Designing a minibinder for riboflavin kinase

The target is riboflavin kinase from a Spirochaetota bacterium, with this sequence: MIVIGSIIHNILPNFEVLSGKVVPGANRGKLLGFPTANLDITEETLPPAGIYAVWVRIEQEGMWRPGAANVGVNPTFGEKKKKMEVHLLEYNDNLYGRTLEVVPVAYIRPEKTFKNPGKLIRQMNRDCRKVKNLLSRAEIPGSR

The starting binder is: QIKFDASKFKGFKRDDLAKVFNKQLDKFIKEKDGKATEEDLEKFLKSFVKDMKKAGVSEPDISFIQRLFFSIIVDMEE

Backbone model:
């Protein structure tokens, strides 16, 4: 059994803050109880494709909130373009038009395609539990 | 101690980097007979990061490995 006390500060890179406005998107998770914000972020600044535990701040104000970010490739009109969608845990307000700051902390898993909504819901629940656990081990941006 | 061969990173895709990292981490843990200390794991990561930089791996890909390692270490604690 490994106790992760002192090395956590030496593992993570410096905080990288991504910023983007919430724009219209498919928001396929909304009907399943996992509304997502589609972010207008420069593709070149996005981390590799996958699911991430992230800190999120709304309109550069208030507290950093836990989130699950999906960095994925969207084959729109024959193009493969990397983009970010973020689900804020336990957050209900409409985010369209708002600017979000996103700090990726931990890589959780590769993207998966789900044909079965029940499997997607179960995976999203596992992701949210993992986000909470990972972020409980991480520093909040600006706390140092 | 695991020695990273920088010559194999030339032209590496991001998915391949994660696979190399996972294989080397598994080998490292096996060499420690499951008794890897916190210090052992930190040294392993620092050595791997150093080798990635020497091989010309981009900073975003290095950050990705660090974020992956963080998840792996937290999972080990559970």
């Amino acid at each position: 059994m490994i106790v992760i006390g002192s090395i956590i500060h030496n593992i993570l890179p410096n905080f990288e803050v991504l910023s983007g406005k919430v724009v219209p998107g498919a928001n396929r998770g909304k009907l399943l109880g996992f509304p997502t914000a589609n972010l207008d972020i420069t593709e070149e600044t996005l981390p590799p494709a996958g699911i991430y535990a992230v800190w999120v701040r709304i309109e550069q104000e208030g507290m950093w909130r836990p989130g699950a970010a999906n960095v994925g490739v969207n084959p729109t009109f024959g193009e493969k373009k990397k983009k970010m969608e973020v689900h804020l845990l336990e957050y209900n307000d409409n985010l369209y038009g708002r600017t979000l700051e996103v700090v990726p902390v931990a890589y959780i898993r590769p993207e998966k395609t789900f044909k079965n909504p029940g499997k997607l819901i179960r995976q999203m629940n596992r992701d949210c539990r993992k986000v909470k656990n990972l972020l409980s081990r991480a520093e909040i941006p600006g706390s140092r | 101690q695991i020695k990273f061969d920088a010559s194999k990173f030339k032209g590496f895709k991001r998915d391949d980097l994660a696979k190399v990292f996972n294989k080397q981490l598994d080998k490292f843990i096996k060499e420690k007979d499951g008794k890897a200390t916190e210090e052992d794991l930190e040294k392993f990561l620092k050595s791997f990061v150093k080798d990635m930089k020497k091989a010309g791996v981009s900073e975003p890909d290095i950050s990705f490995i660090q974020r992956l390692f963080f998840s792996i270490i937290v999972d080990m604690e559970e």

All structures and binding effects described here are inferred by computation, not observed in experiments.

The first design combines E38D, Q66M and I73P, and is predicted to be damaging. In the starting binder, Glu38 hydrogen bonds to the target's backbone from Gly5 to Ile7, Gln66 touches target Pro13, and Ile73 rests against target Ile4. The variant has no reliable docked structure. Aspartate may fall short of that backbone, and proline could distort the binder's third helix.

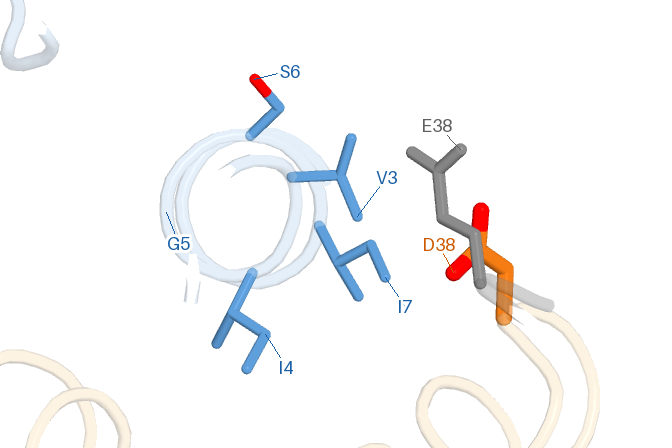
E38D beside target Val3 through Ile7, with the old side chain gray, the new one orange and target residues blue. Here and below, any dashes link polar atoms that lie close in one sampled model; the text goes by what most predictions agree on, which may be fewer bonds.

Pairing E42V with F70V is also predicted to be damaging. Binder Glu42 had hydrogen bonded to target Asn10, while Phe70 filled a hydrophobic patch that includes the target's Ile8, Leu12, Ala106 and Leu134. The variant cannot be placed with confidence, but valine lacks the polar group for the first job and may be too small for the second.

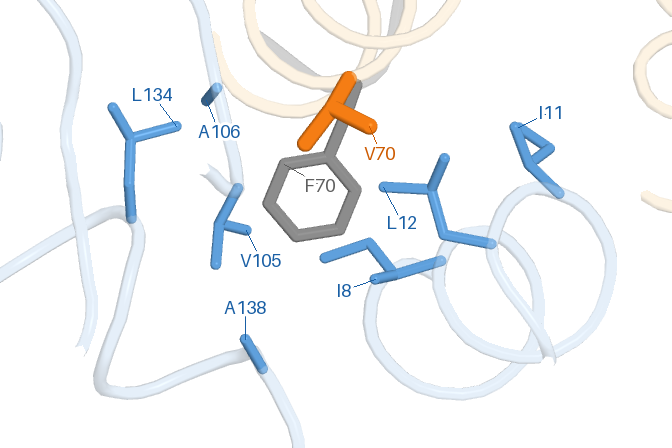
F70V among target Ile8, Ile11, Leu12, Ala106 and Leu134.

E38S, E42D and R67H together have a damaging predicted effect. All three shorten polar side chains. Binder Arg67 normally lies against target Tyr52 and the Pro104 to Ala106 strand, forms a salt bridge with Glu16 and hydrogen bonds to the Pro104 backbone. Histidine probably cannot span these sites, though no dependable model of the complex shows it. The starting binder remains the working design.

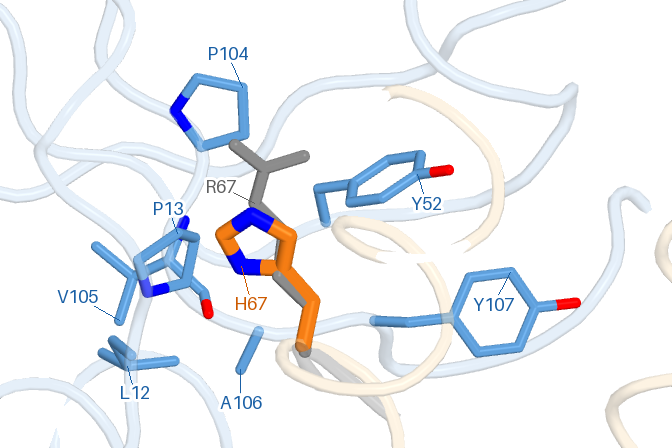
R67H near target Tyr52 and Pro104 through Tyr107.

The combination of P60K, S63R and E77A is predicted to be advantageous. Binder Pro60 only grazed target Pro48, whereas lysine reaches the backbone of target Glu44 and Leu46 and hydrogen bonds there, despite the like charge of nearby Lys82. Arg63 trades serine's contact with target Pro13 for one with Phe15 and a salt bridge to Glu16. Ala77 gives up glutamate's bonds to the target's Ile4 backbone and Arg137. The long, positive side chains plausibly outweigh that loss, and all three substitutions enter the working design.

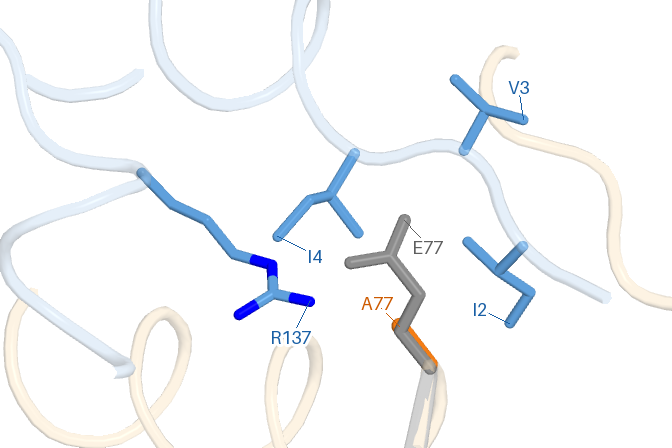
E77A beside target Ile2, Val3, Ile4 and Arg137.

For R67L, I73V and V74F, the prediction is severely damaging. Leucine cannot supply Arg67's salt bridge to target Glu16. Valine offers target Ile4 and Ile7 less surface than Ile73 did, and phenylalanine may crowd target Leu134 and Arg137, where Val74 sat. No trustworthy complex emerges to distinguish these explanations.

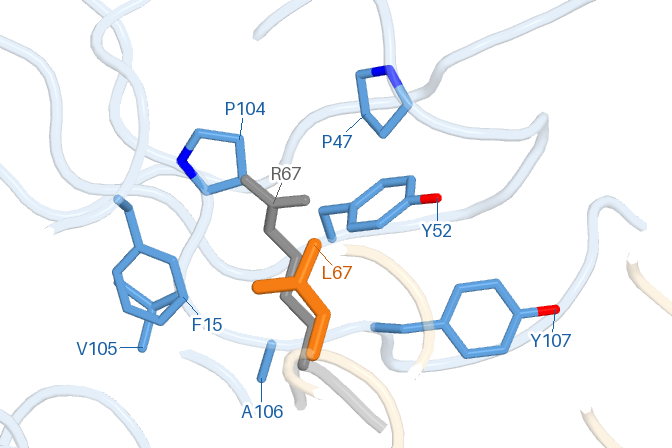
R67L near target Phe15, Tyr52 and Pro104 through Tyr107.

A design with R63T, R67L and I73W is predicted to be very damaging. Binder Leu67 keeps its place against target Tyr52 and the adjacent strand, but both salt bridges to target Glu16 disappear with the arginines, as does the hydrogen bond to Pro104. Trp73 touches target Ile4 but no longer Ile7. Hydrophobic contact alone seems a poor replacement for the charge pairing.

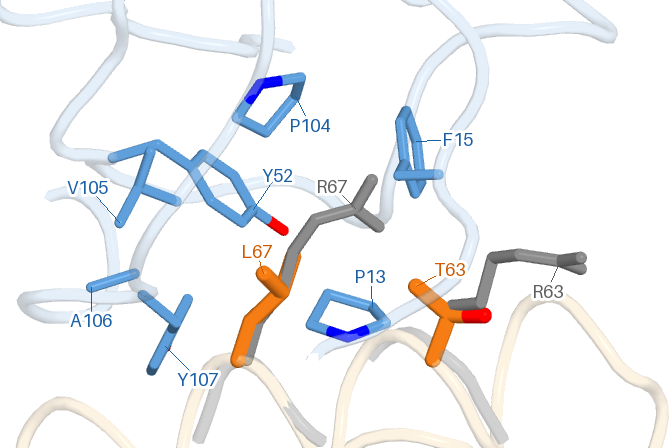
R67L and R63T near target Pro13, Phe15, Tyr52 and Pro104 through Tyr107.

K60P, F64R and M76V are jointly predicted to be highly damaging, and the binder's placement becomes uncertain. Restoring Pro60 removes the lysine that bonded to the target's backbone. Arg64 puts a charge where phenylalanine lay against target Pro48 and Tyr107, and Val76 may not reach target Ile2 as methionine did.

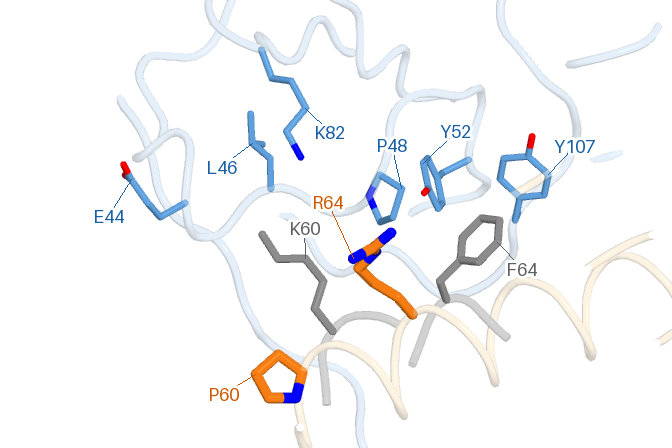
K60P and F64R, laid onto the earlier design's pose, near target Glu44, Leu46, Pro48, Lys82 and Tyr107.

A36P with F70I is predicted to be advantageous. Binder residue 36 sits in a loop and only brushes target Ile2 in either form. Ile70 keeps phenylalanine's contacts with target Ile8 and Ala106 and adds Phe15, while letting go of Leu12, Val105, Arg137 and Ala138. That smaller footprint does not itself explain the gain. Isoleucine may fit more comfortably, or proline may stiffen the loop. Both are carried into the working design.

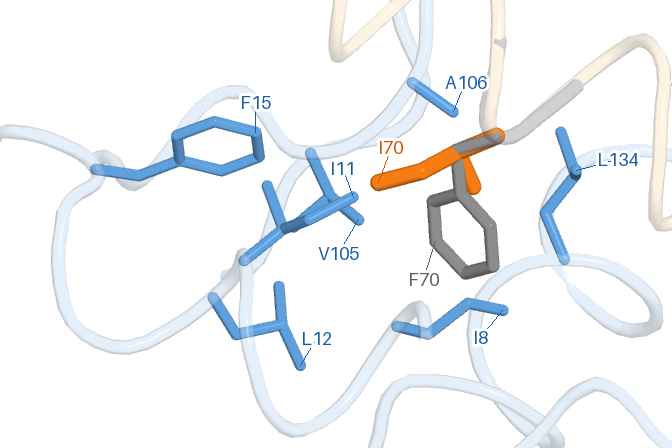
F70I among target Ile8, Leu12, Phe15, Val105 and Ala106.

Introducing E38Q, V74Y and A77L is predicted to be damaging. Binder Gln38 hydrogen bonds to target Ser6 but loses glutamate's hold on its backbone, along with contacts to Val3 and Ile4. Tyr74 leaves target Arg137 for Lys130 and Asn133, and Leu77 adds target Ile2. The extra bulk may not compensate for losing a negative charge at the start of a target helix, where such charges are generally favorable.

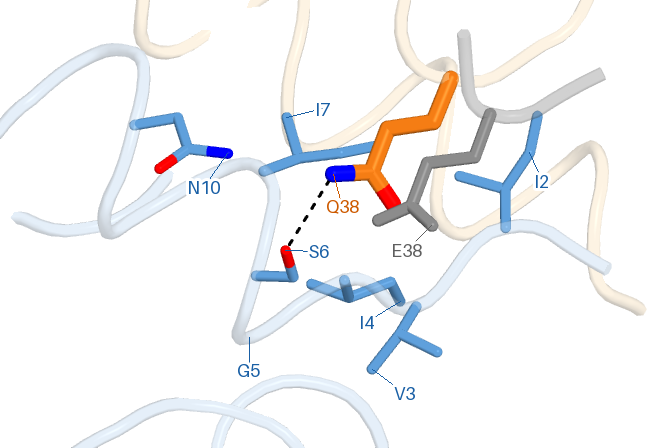
E38Q beside target Ile2 through Ile7 and Asn10.

The prediction for E42L, V74Y and M76L is likewise damaging. Binder Leu42 adds target Asn10 to its Ile7 contact, and Tyr74 again exchanges target Arg137 for Lys130 and Asn133. Leu76 scarcely reaches target Ile2, which methionine touched. Binder Ala77 also parts from target Ile4, so a looser fit around the target's N-terminus may be responsible.

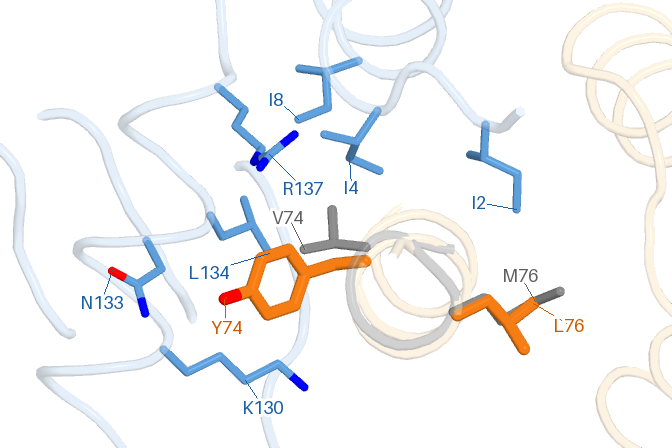
V74Y and M76L near target Ile2, Ile4, Lys130, Asn133, Leu134 and Arg137.

F64L plus I70V is predicted to be strongly damaging. Binder Leu64 retains phenylalanine's contacts with target Pro48 and Tyr107 and adds Tyr52. Val70 still meets target Ile8 and Ala106 but loses Phe15. These modest shifts hardly account for so large an effect, though both smaller side chains could leave gaps in the interface.

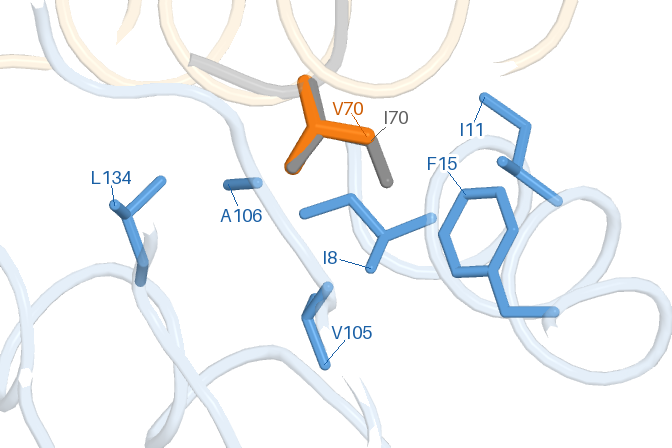
I70V among target Ile8, Phe15, Ala106 and Leu134.

With E38R, R67Y and V74I, the predicted result is very damaging. Binder Arg38 reverses the charge at the start of the target helix and touches only Ile7. Tyr67 lies along the target strand and adds Leu12, but lacks arginine's bonds to Glu16 and Pro104. Ile74 loses valine's contact with target Arg137. Giving up polar anchors on both binder helices is a likely cause.

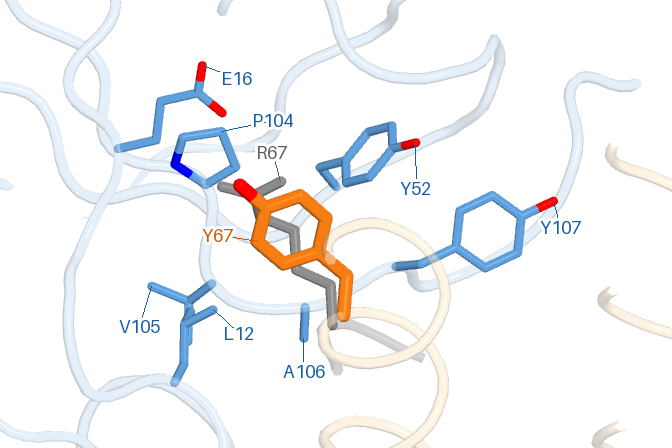
R67Y near target Leu12, Glu16, Tyr52 and Pro104 through Tyr107.

L17I and R67L make a pair predicted to be severely damaging. Binder residue 17 has no consistent target contact before or after. Leu67 keeps the main-chain hydrogen bond to target Tyr107 and gains Leu12, but loses Phe15, the Glu16 salt bridge and the Pro104 hydrogen bond. This points toward the missing arginine, although an effect of Ile17 on the binder's fold cannot be excluded.

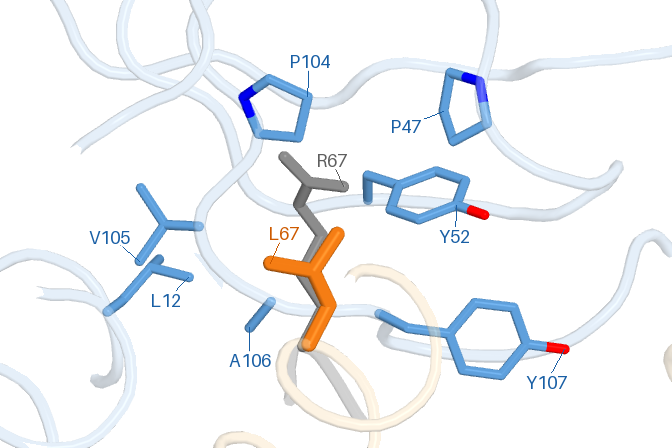
R67L near target Leu12, Tyr52 and Pro104 through Tyr107.

Combining E38S, I70K and I73V is predicted to be highly damaging, and yields no credible bound arrangement. Lysine would bring a charge into the hydrophobic site Ile70 occupied among target Ile8, Phe15 and Ala106. Ser38 and Val73 both offer less to target Ile4 and Ile7 than the residues they replace.

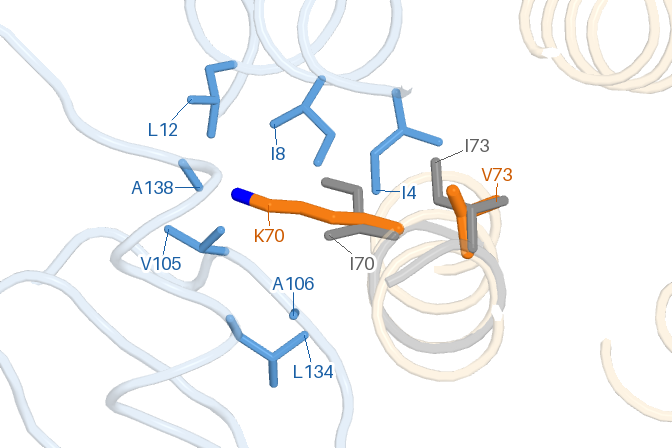
I70K and I73V, laid onto the earlier design's pose, near target Ile4, Ile8, Leu12, Ala106 and Leu134.

P36A with I70A comes out as strongly damaging in the prediction. Binder residue 36 remains at the fringe of the interface, while Ala70 touches only target Ile8, leaving Phe15 and Ala106. Neighboring binder Gln66 also loses target Ile11 and Phe15. An underfilled pocket would fit this result and the valine variants, though the loop changes here too.

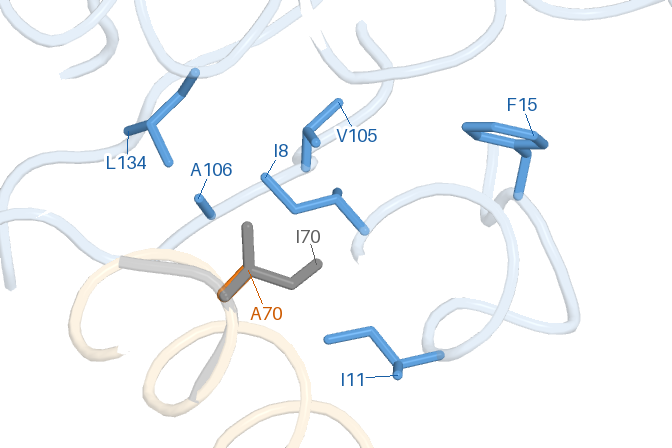
I70A among target Ile8, Phe15, Ala106 and Leu134.

The substitutions E42L, R63M and A77L are predicted to be damaging. In the working design, Arg63 hydrogen bonds to the backbone of target Asn14 and leans on Phe15. Methionine only skims that area, and binder Arg67 also loses its salt bridge to target Glu16. Leu42 moves from target Ile7 to Asn10, and Leu77 adds target Arg137, apparently too little to offset the lost polar bonds.

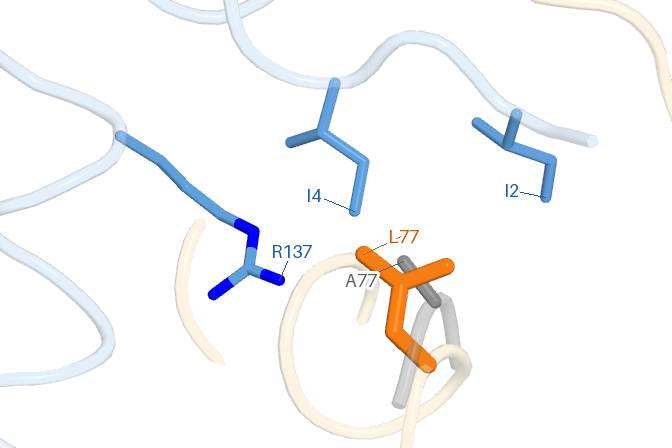
A77L beside target Ile2, Ile4 and Arg137.

E38Q alongside I73V has a damaging predicted effect. Binder Gln38 hydrogen bonds to target Ser6 and the Val3 backbone, but loses glutamate's bond to the Ser6 backbone and its contact with Ile4. Val73 keeps target Ile7 and also releases Ile4. Either the missing charge or the poorer cover of Ile4 could explain the result.

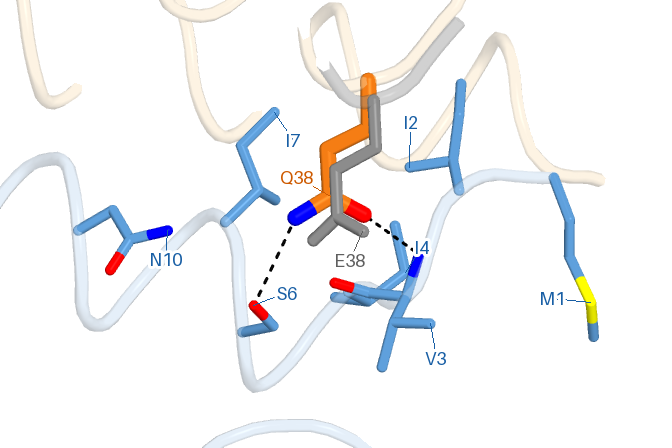
E38Q beside target Val3, Ile4, Ser6 and Ile7.

A design carrying L41E, L68N and I73V is predicted to be very damaging. Binder Leu41 had rested against target Ile7, and Leu68 against target Tyr107. Polar replacements probably suit neither surface, and valine again trims residue 73. The modelled complex is too uncertain to show new contacts.

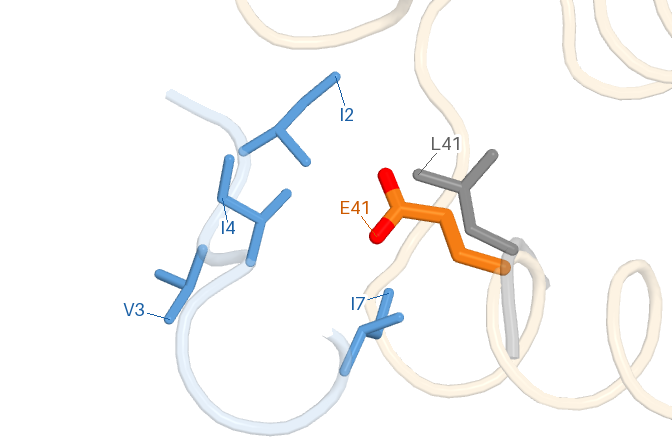
L41E, laid onto the earlier design's pose, near target Ile2, Val3, Ile4 and Ile7.

The best design overall is the working design carrying A36P, P60K, S63R, F70I and E77A. It is predicted to bind far better than the starting binder, with a confidently modelled interface. Its sequence is: QIKFDASKFKGFKRDDLAKVFNKQLDKFIKEKDGKPTEEDLEKFLKSFVKDMKKAGVSEKDIRFIQRLFISIIVDMAE

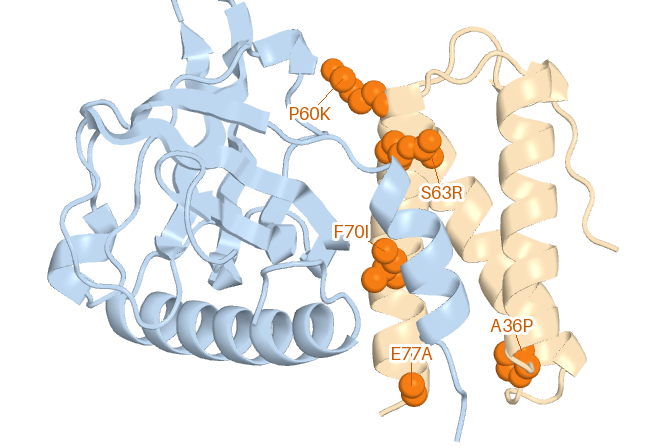
The whole final complex, with the target pale blue, the binder pale orange and side chains that differ from the start as orange spheres.

The predictions favor a binder whose third helix carries most of the interface, with a hydrophobic center and long polar side chains around it. Because substitutions always came in groups, each preference is an inference. At the center, binder Ile70 suits the pocket formed by target Ile8, Phe15 and Ala106. Binder Phe64 and Leu68 cover target Tyr107, Leu41 and Ile73 meet target Ile7, and a compact Val74 fits against target Ile4, Leu134 and Arg137. Binder Met76 reaches target Ile2, while alanine suffices at 77.

Among the polar positions, the predictions most consistently favor Arg67, which joins contact along the target strand with bonds to Glu16 and Pro104, and Glu38, at the start of the target helix around Ser6. Binder Lys60 and Arg63 provide the reach to hydrogen bond with the target's backbone near Glu44 and Asn14. The changes to avoid, by these predictions, are replacing Arg67 or Glu38, shrinking or charging residue 70, trimming Ile73, enlarging Val74, and putting polar groups at binder positions 41, 64 or 68.